The target is the Bacteriophage T5 Orf172 DNA-binding domain-containing protein from Marseillevirus, and the sequence shown may be only one domain of it. The binder is an antibody Fv, with a heavy chain (H:) and a light chain (L:). The structures and the binding outcomes described here are all computed; none of them has been measured.

Target sequence: MGHVYLVSKPCFAENVVKVGKTESLVCRMRSYGKGATWYRICFTKDCHAKEKEIIKAFSKNFSLVEGNEYFSVSSVEEAIRIFDSTVTCTFTQEEDAPLF

Starting design: VH: DVKLQESGGGLVQPGGSLKLSCAASGFTFSSYSMSWVRQTPEKRLEWVAYITSSGSYTYYPDTVKGRFTISRDNAKNTLYLQMNSLKEDTAMYYCARFKRYPSGGSAMDVWGAGTTVTVSS VL: DIQMTQSPSSLSASLGGKVTITCKASQDIRFKLAWYQHKPGKGPRLLIHYALLLQPGIPSRFSGSGSGRDYSFSISNLEPEDIATYYCLQTYSLPTFGGGTKLEIK

The two are predicted to dock like this:
Amino acid sequence: MGHVYLVSKPCFAENVVKVGKTESLVCRMRSYGKGATWYRICFTKDCHAKEKEIIKAFSKNFSLVEGNEYFSVSSVEEAIRIFDSTVTCTFTQEEDAPLF
Amino acid sequence: DVKLQESGGGLVQPGGSLKLSCAASGFTFSSYSMSWVRQTPEKRLEWVAYITSSGSYTYYPDTVKGRFTISRDNAKNTLYLQMNSLKEDTAMYYCARFKRYPSGGSAMDVWGAGTTVTVSS
Amino acid sequence: DIQMTQSPSSLSASLGGKVTITCKASQDIRFKLAWYQHKPGKGPRLLIHYALLLQPGIPSRFSGSGSGRDYSFSISNLEPEDIATYYCLQTYSLPTFGGGTKLEIK
Repeated sequence: MGHVYLVSKPCFAENVVKVGKTESLVCRMRSYGKGATWYRICFTKDCHAKEKEIIKAFSKNFSLVEGNEYFSVSSVEEAIRIFDSTVTCTFTQEEDAPLF
Repeated sequence: DVKLQESGGGLVQPGGSLKLSCAASGFTFSSYSMSWVRQTPEKRLEWVAYITSSGSYTYYPDTVKGRFTISRDNAKNTLYLQMNSLKEDTAMYYCARFKRYPSGGSAMDVWGAGTTVTVSS
Repeated sequence: DIQMTQSPSSLSASLGGKVTITCKASQDIRFKLAWYQHKPGKGPRLLIHYALLLQPGIPSRFSGSGSGRDYSFSISNLEPEDIATYYCLQTYSLPTFGGGTKLEIK
């Protein structure tokens, strides 16, 4: 269980984004610091598998610029669209979920 | 277009009762939890009721518990707030949709324009 | 219940400037915080959910940050349409709002 996410930082080159995963979102967000821009955060049952799917989709559409997770994208909006289409979670608003 | 529209506000005496309605359109009403939120004359926002998508669970803050009842009719796409034993309840009352996000967070993402309730002798 | 302490209660700023509003929760709320804009005669408008995530159609000059108990909301390149009252909301438990910040542009 964990999250997959799409993020950038000021120190990244223009239109460079990172695809990532974490099982501890609080710790991960702290490591990026206040300057990070978070475009998407999605809860998933298997963040390792889901991240692999997103990286595969990004590799088909964008250029890898560093490591396995940094991409030079045509636009952030297009990166978000590819992310969203890949993270086709069957997320439903609720099955009558309590407030807490 | 997603829309919420409140009605039923008005002037009521202390100890009186009033029932608010909220008509929903442009989305699958039965898939969403709903809330009522009020803005006091002091401009503070105060959540006053929450109901799950089927109506199976309801929640209230202590300030209105036992006096207010939230309900819904999913066949009519309508949310209700029954307010009894009115006292310091003068406010603008808003109907709001509760949306859950893939992040694990939630927020009231769509609001009506509100209906005014005035409790005055 | 979780108390939200929002500051300042009001502020005045110049067009094109930047303002920052803070909300402090009485306990850790794990990013379960939203920011709202409220103008007279309308319902509140959701700007940011999950402390950081901009709603569709909201300009990128609006931003949110923070974690734990301490959260911030900023507007850069202030425009006349930004005259409003702003509220934070926590949804970690029974929903509670901050006290609001009235923004005026001088």

Numbering runs sequentially along each chain shown, so it does not follow antibody numbering schemes. Residues written without a prefix belong to the target. The site combines a helical patch (Leu25, Val26, Met29, Arg30), neighboring strands (His3, Trp38, Arg40 to Phe43) and a loop running from Cys89 to Phe100, which carries the acidic stretch Glu94, Glu95 and Asp96. In the starting model, the light chain covers the helix and Trp38, CDR-H2 serines and a threonine hydrogen-bond to Asp96, and CDR-H3 runs between the strands and the loop.

The first step tests L:p.Leu52Val in CDR-L2, where the leucine packs against Met29 and Trp38. Predicted binding is much stronger, and the mutant becomes the current lead. Valine keeps both contacts, while nearby L:Asp28 gains a salt bridge with Arg30 and L:Arg30 settles on Val26. A smaller aliphatic side chain evidently still suits this nonpolar patch, though the contacts do not fully explain so large a gain.

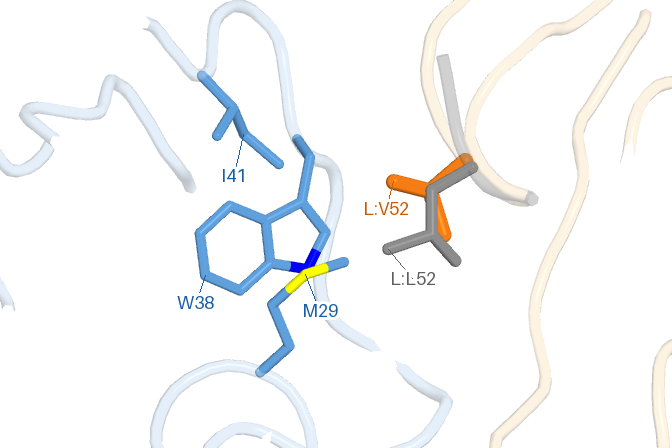
L:p.Leu52Val in close-up, with the old side chain in gray, the new one in orange and target residues Met29, Trp38 and Ile41 in blue. Each close-up shows one of several predicted models, with close polar atoms joined by dashes; only those that persist from model to model count as bonds in the text.

The next step combines H:p.Ser54Gly/H:p.Ser103Thr/L:p.Phe31Tyr/L:p.Leu53Phe. In the current lead, H:Ser54 hydrogen-bonds to Asp96 through both backbone and side chain, and H:Ser103 pairs backbone to backbone with Ile41. L:Phe31 covers Val26, Met29 and Arg30, while L:Leu53 lies on Trp38, Arg40 and Ile41. The set is computed to be strongly unfavorable, and the lead stays. Glycine keeps only the backbone bond to Asp96, the pairing with Ile41 disappears, L:Tyr31 retains only Val26, and L:Phe53 moves to Leu25 and Met29. The salt bridge to Arg30 is lost too. Losses on both chains probably add up, but no single mutation can be blamed.

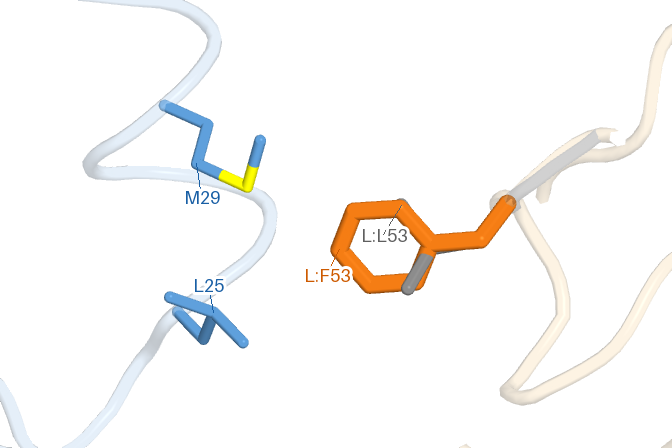
L:p.Leu53Phe, with the old binder laid onto the new pose, beside target residues Leu25 and Met29.

Another four-part step is H:p.Ser31Arg/H:p.Tyr50Asp/L:p.Phe31Tyr/L:p.Tyr50Phe. H:Ser31 only grazes Gln93. H:Tyr50 hydrogen-bonds through its side chain to the backbone of Ala97 and packs on Leu99. L:Phe31 sits on the helix as before, and L:Tyr50 covers Leu25, Met29 and Ile41. Predicted binding is essentially unchanged, so the lead stands. H:Arg31 comes no closer, H:Asp50 rests against Leu99 and Phe100, L:Tyr31 keeps Val26 and Met29, and the salt bridge to Arg30 is lost. L:Phe50 holds all three of its contacts, presumably because it retains the aromatic ring. Opposing effects within the set could still cancel.

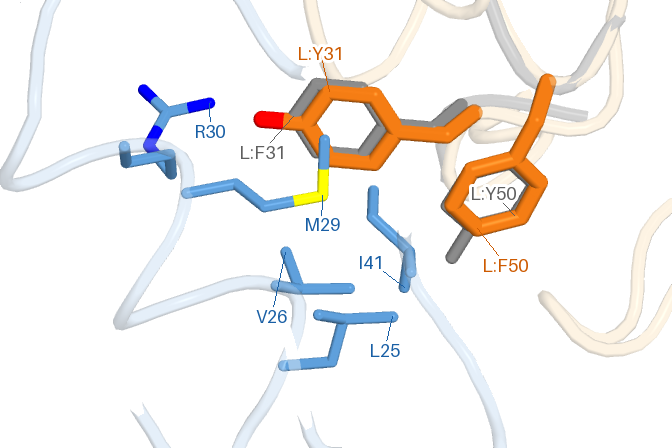
L:p.Tyr50Phe and L:p.Phe31Tyr near target residues Leu25, Val26, Met29, Arg30 and Ile41.

The heavy chain alone changes in H:p.Thr52Lys/H:p.Ser53Arg/H:p.Phe98Ile/H:p.Pro102Phe. H:Thr52 hydrogen-bonds to Asp96, H:Ser53 skirts the acidic stretch, H:Phe98 packs on Leu99, and H:Pro102 touches Cys42 and Phe91 while its backbone pairs with Phe43. Predicted binding is weaker, and the lead is kept. H:Lys52 now lies along Glu95, H:Arg53 forms a salt bridge with Glu95, H:Ile98 moves to Phe100, and H:Phe102 reaches Thr88 and Cys89 with its backbone pairing intact. However, H:Ser54 and H:Ser56 lose their hydrogen bonds to Asp96. The new charge contacts apparently do not make up for what the set loses, though the mutations cannot be separated.

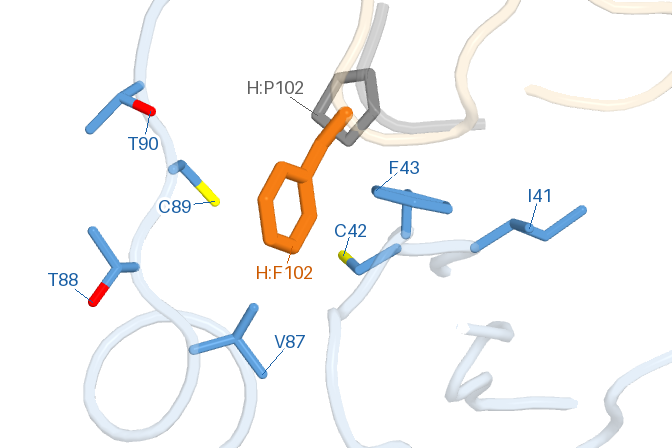
H:p.Pro102Phe among target residues Ile41, Cys42, Phe43, Val87, Thr88, Cys89 and Thr90.

One mutation on each chain follows: H:p.Tyr101Leu/L:p.Arg30Glu. H:Tyr101 makes only marginal contact with Phe91, and L:Arg30 packs on Val26. The pair is computed to be neutral, and the lead does not change. H:Leu101 remains marginal, L:Glu30 still covers Val26, and L:Tyr50 loses Ile41. Reversing the charge at L:30 leaves its main contact in place, which may be why little changes.

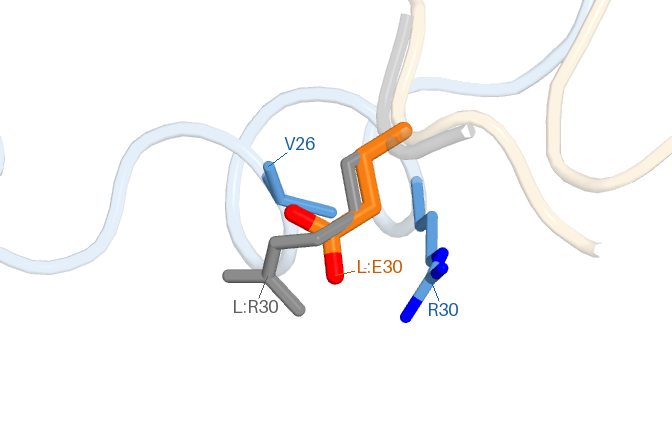
L:p.Arg30Glu beside target residues Val26 and Arg30.

H:p.Tyr101Leu is then tried alone, replacing the same tyrosine at the edge of Phe91. No real difference in predicted binding appears, and the lead remains as it is. Leucine touches Phe91 just as lightly, and L:Tyr50 again gives up Ile41. A side chain with so little contact probably contributes little, which fits the preceding result.

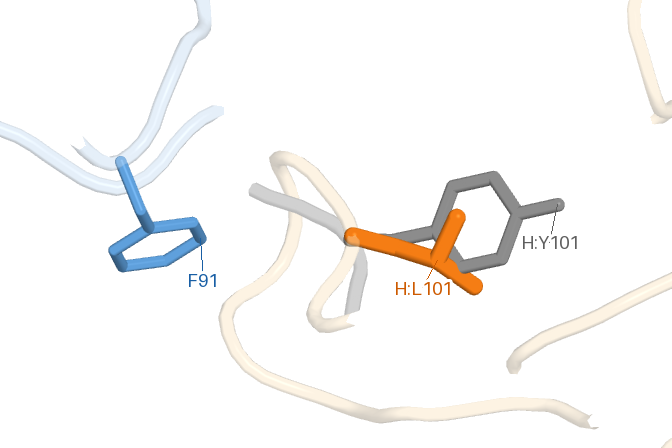
H:p.Tyr101Leu beside target residue Phe91.

The next set is H:p.Ser33Arg/H:p.Tyr101Leu/L:p.Arg30Glu/L:p.Leu94Lys. H:Ser33, in CDR-H1, just reaches Ala97, and L:Leu94 packs on Phe100; the other two positions are as described above. The combination is computed to be favorable and is carried forward as the current lead. H:Arg33 forms a salt bridge with Glu95, and L:Lys94 stays on Phe100. In exchange, H:Phe98 loses Leu99 and H:Pro102 loses Cys42. Because the pair at H:101 and L:30 is neutral by itself, the gain points toward H:Arg33, L:Lys94 or both. Opposite charges make the arginine a plausible contributor, but no variant isolates it.

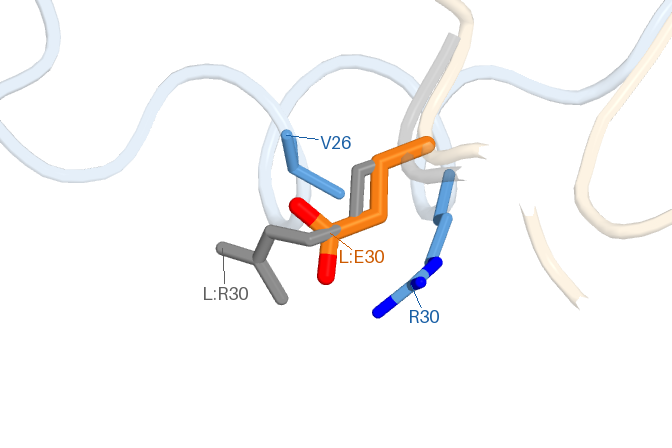
L:p.Arg30Glu beside target residues Val26 and Arg30, as modelled in the four-mutation set.

H:p.Ser31Lys changes a CDR-H1 residue whose backbone pairs with that of Glu94. Predicted binding holds level, and the lead is retained. The backbone pairing survives and the lysine side chain now lies against Glu94. The charges are complementary, but no salt bridge forms in the model, which may explain the lack of gain.

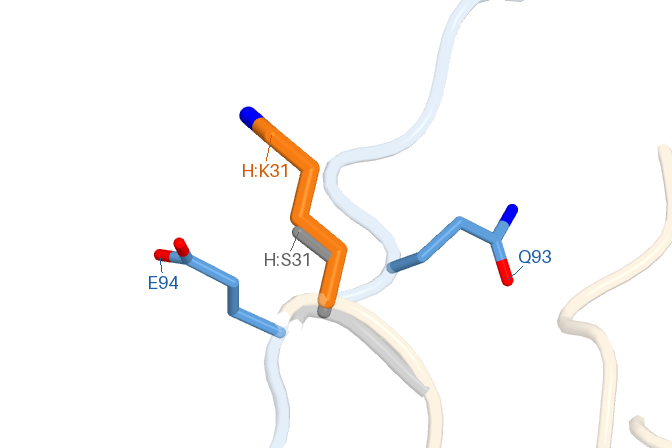
H:p.Ser31Lys beside target residues Gln93 and Glu94.

In H:p.Thr52Ser/L:p.Lys94Leu, the threonine hydrogen-bonds to and packs on Asp96, while the lysine packs on Phe100. The outcome is about even, and the lead stays in place. H:Ser52 keeps the hydrogen bond, probably because it keeps the hydroxyl. L:Leu94 retreats to a marginal contact with Leu99, and H:Ser53 adds a backbone hydrogen bond to Asp96.

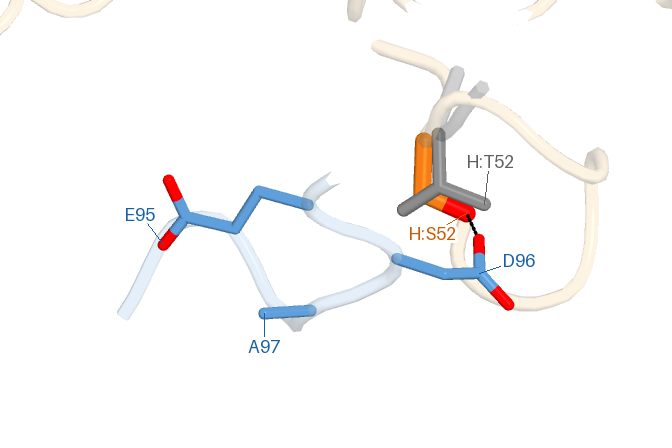
H:p.Thr52Ser near target residues Glu95, Asp96 and Ala97.

L:p.Phe31Gly is a single mutation in CDR-L1, at the phenylalanine that covers Val26, Met29 and Arg30. Predicted binding is much weaker, and the lead is unchanged. Glycine makes no lasting contact with the target, and H:Ser54 also loses its backbone bond to Asp96. Removing a large aromatic side chain from a mostly nonpolar patch is the likely cause.

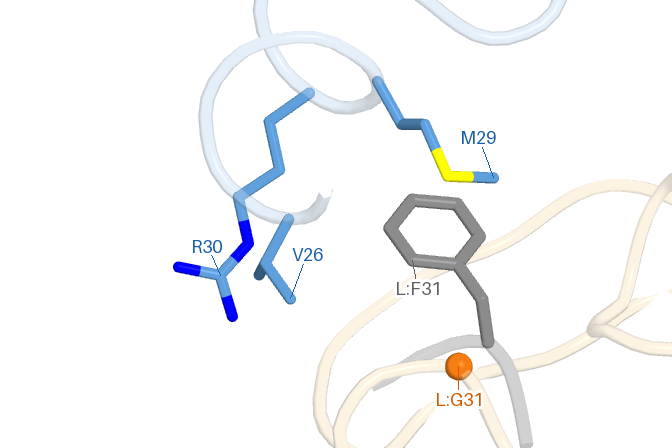
L:p.Phe31Gly beside target residues Val26, Met29 and Arg30.

Both chains change in H:p.Tyr57Ser/L:p.Phe31Tyr/L:p.Leu53Phe/L:p.Lys94Leu. H:Tyr57 packs on Asp96, Ala97 and Pro98, and the three light-chain residues hold the contacts already described. This set is computed to be highly unfavorable, so the lead persists. H:Ser57 touches nothing steadily, and H:Ser103 loses its backbone pairing with Ile41. Yet L:Tyr31 and L:Leu94 keep their contacts, and L:Phe53 even adds Met29. The contacts do not account for the size of the drop.

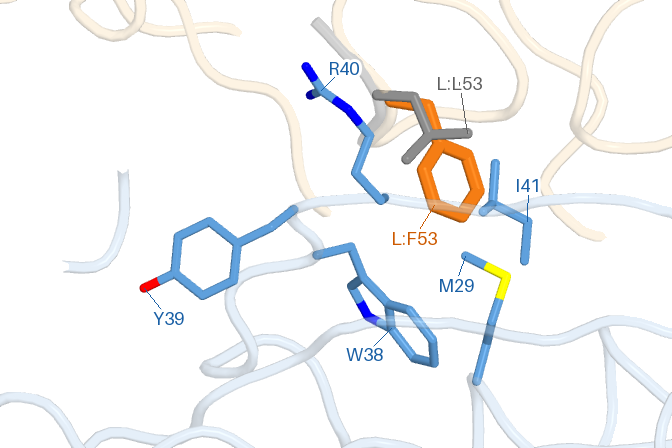
L:p.Leu53Phe among target residues Met29, Trp38, Tyr39, Arg40 and Ile41.

H:p.Ser31Glu/H:p.Tyr32Phe/H:p.Arg100Tyr/L:p.Phe31Gly comes next. H:Ser31 pairs with the Glu94 backbone and H:Tyr32 packs on Gln93. H:Arg100 packs on Phe91 and hydrogen-bonds to Gln93 through its own backbone. Predicted binding falls sharply, and the lead is not replaced. H:Glu31 brings a like charge near Glu94, while H:Phe32 and H:Tyr100 preserve their listed contacts. L:Gly31 again leaves the helix uncovered; since that mutation alone is strongly unfavorable, it may be enough to explain the result, and the others cannot be judged.

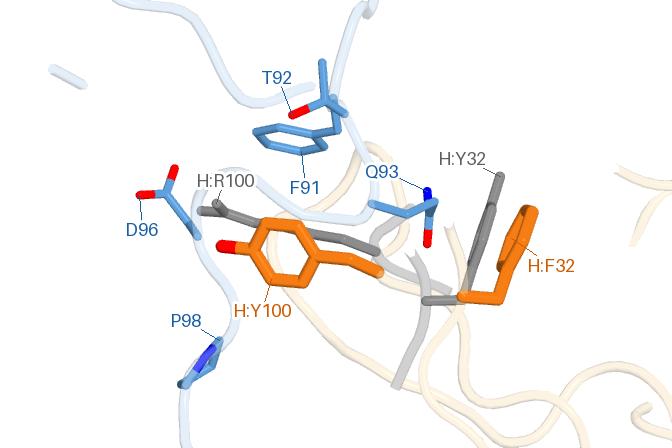
H:p.Arg100Tyr and H:p.Tyr32Phe near target residues Phe91, Thr92, Gln93, Asp96 and Pro98.

H:p.Thr52Lys/H:p.Tyr57Ser revisits two CDR-H2 positions, the threonine bound to Asp96 and the tyrosine over Asp96, Ala97 and Pro98. Predicted binding is stronger, and this pair becomes the current lead. H:Lys52 packs on Glu94 and H:Ser57 makes no steady contact. H:Arg33 gains side-chain hydrogen bonds to the backbones of Gln93 and Leu99, and H:Tyr50 gains one to Leu99, while H:Ser54 gives up its bonds to Asp96. A positive charge beside Glu94 plausibly helps, but the share of each mutation is unknown.

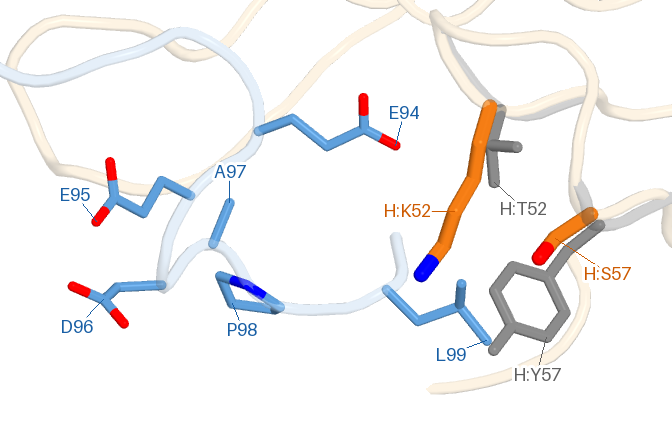
H:p.Thr52Lys and H:p.Tyr57Ser near target residues Glu94, Glu95, Asp96, Ala97, Pro98 and Leu99.

The following step is H:p.Ser31Arg/H:p.Ser103Tyr/L:p.Glu30Asp/L:p.Pro95Gly. H:Ser31 scarcely meets Gln93, H:Ser103 makes backbone hydrogen bonds to His3 and Ile41, L:Glu30 packs on Val26, and L:Pro95 packs on Phe100. The set is computed to be markedly unfavorable, and the lead holds. L:Asp30 gains a salt bridge with Arg30, but H:Tyr103 loses both backbone bonds, L:Gly95 nearly loses Phe100, and H:Arg33 loses its new bonds to Gln93 and Leu99. Tyrosine may be too bulky where serine sits, though the four changes remain entangled.

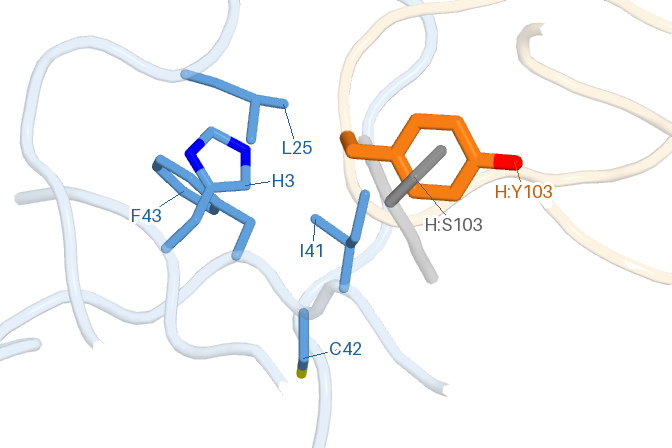
H:p.Ser103Tyr among target residues His3, Leu25, Ile41, Cys42 and Phe43.

H:p.Gly104Ser/L:p.Asp28Lys pairs a glycine lying near Phe43 and Pro98 with the aspartate that forms a salt bridge with Arg30. Predicted binding drops by a large margin, and the lead is kept. The whole binder shifts on the target, L:Lys28 finds no steady contact, and H:Tyr32 and H:Arg33 lose their hold on the loop. Lysine places a like charge near Arg30, a likely handicap, but the part played by H:Ser104 is unresolved.

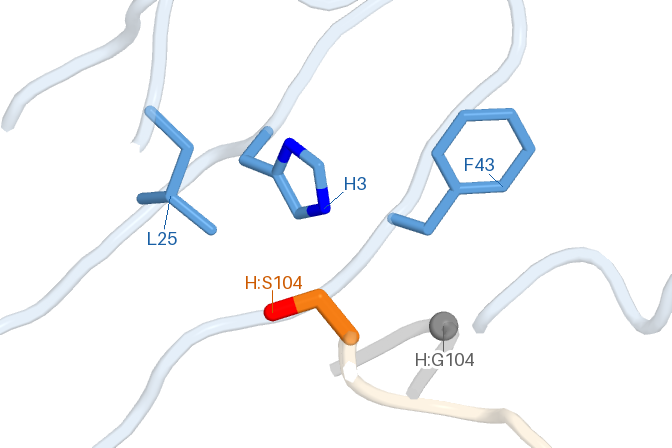
H:p.Gly104Ser beside target residues His3, Leu25 and Phe43.

H:p.Arg100Gln/H:p.Leu101Ile/H:p.Ser103Gly/L:p.Pro95Gly alters CDR-H3 most heavily. H:Arg100 packs on Phe91, Gln93 and Ala97, and its side chain hydrogen-bonds to the backbones of Thr92 and Glu95. H:Leu101 is peripheral, and H:Ser103 and L:Pro95 hold the contacts given above. The result is far weaker predicted binding, with the lead retained. H:Gln100 makes no steady contact, H:Ile101 packs on Glu94, H:Gly103 loses its backbone bonds, and the pose shifts. Glutamine is shorter and uncharged, so it probably cannot replace the arginine, but the other changes may contribute.

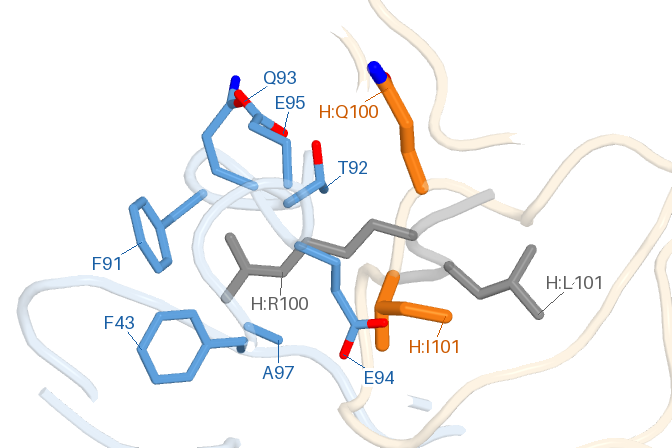
H:p.Arg100Gln and H:p.Leu101Ile among target residues Phe43, Phe91, Thr92, Gln93, Glu94, Glu95 and Ala97.

The overall best is therefore the lead set by H:p.Thr52Lys/H:p.Tyr57Ser. Relative to the start it carries H:p.Ser33Arg/H:p.Thr52Lys/H:p.Tyr57Ser/H:p.Tyr101Leu and L:p.Arg30Glu/L:p.Leu52Val/L:p.Leu94Lys, and its predicted binding is much stronger.

Final design: VH: DVKLQESGGGLVQPGGSLKLSCAASGFTFSSYRMSWVRQTPEKRLEWVAYIKSSGSSTYYPDTVKGRFTISRDNAKNTLYLQMNSLKEDTAMYYCARFKRLPSGGSAMDVWGAGTTVTVSS VL: DIQMTQSPSSLSASLGGKVTITCKASQDIEFKLAWYQHKPGKGPRLLIHYAVLLQPGIPSRFSGSGSGRDYSFSISNLEPEDIATYYCLQTYSKPTFGGGTKLEIK

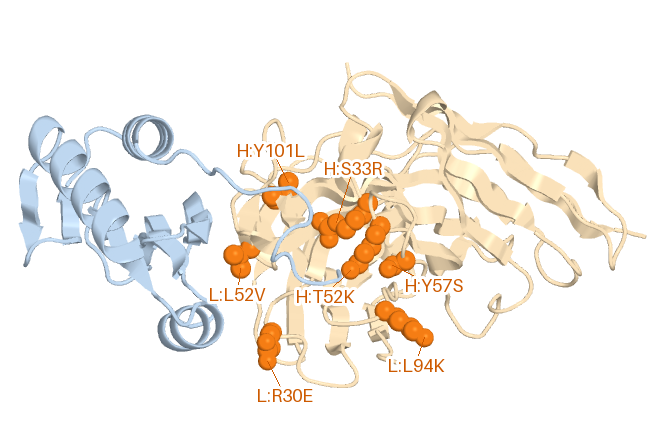
The whole final complex, with the target in pale blue, the binder in pale orange and the side chains that differ from the start as orange spheres.

For this target, the predictions favor a light chain that covers the helix with nonpolar side chains. The clearest cases are an aromatic residue at L:31, where glycine alone is strongly unfavorable, and valine at L:52. Leucine at L:53 looks preferable to phenylalanine, and proline at L:95 to glycine, but those alternatives appear only in mixed sets. Aspartate at L:28 suits Arg30, although losing that salt bridge is tolerated once.

On the heavy chain, the predictions favor arginine at H:33 and H:100 to grip the acidic loop and its backbone. Lysine at H:52 belongs to one favorable set and one unfavorable set, so its value depends on context. Serine at H:103 is worth keeping for its backbone bonds: threonine, tyrosine and glycine there all fall in much weaker sets, though never alone. H:101 tolerates leucine, and H:31 tolerates lysine. What to avoid is an uncovered helix, bulk at H:103, and like charges facing Arg30 or the acidic loop, with the last two cautions resting on combined mutations.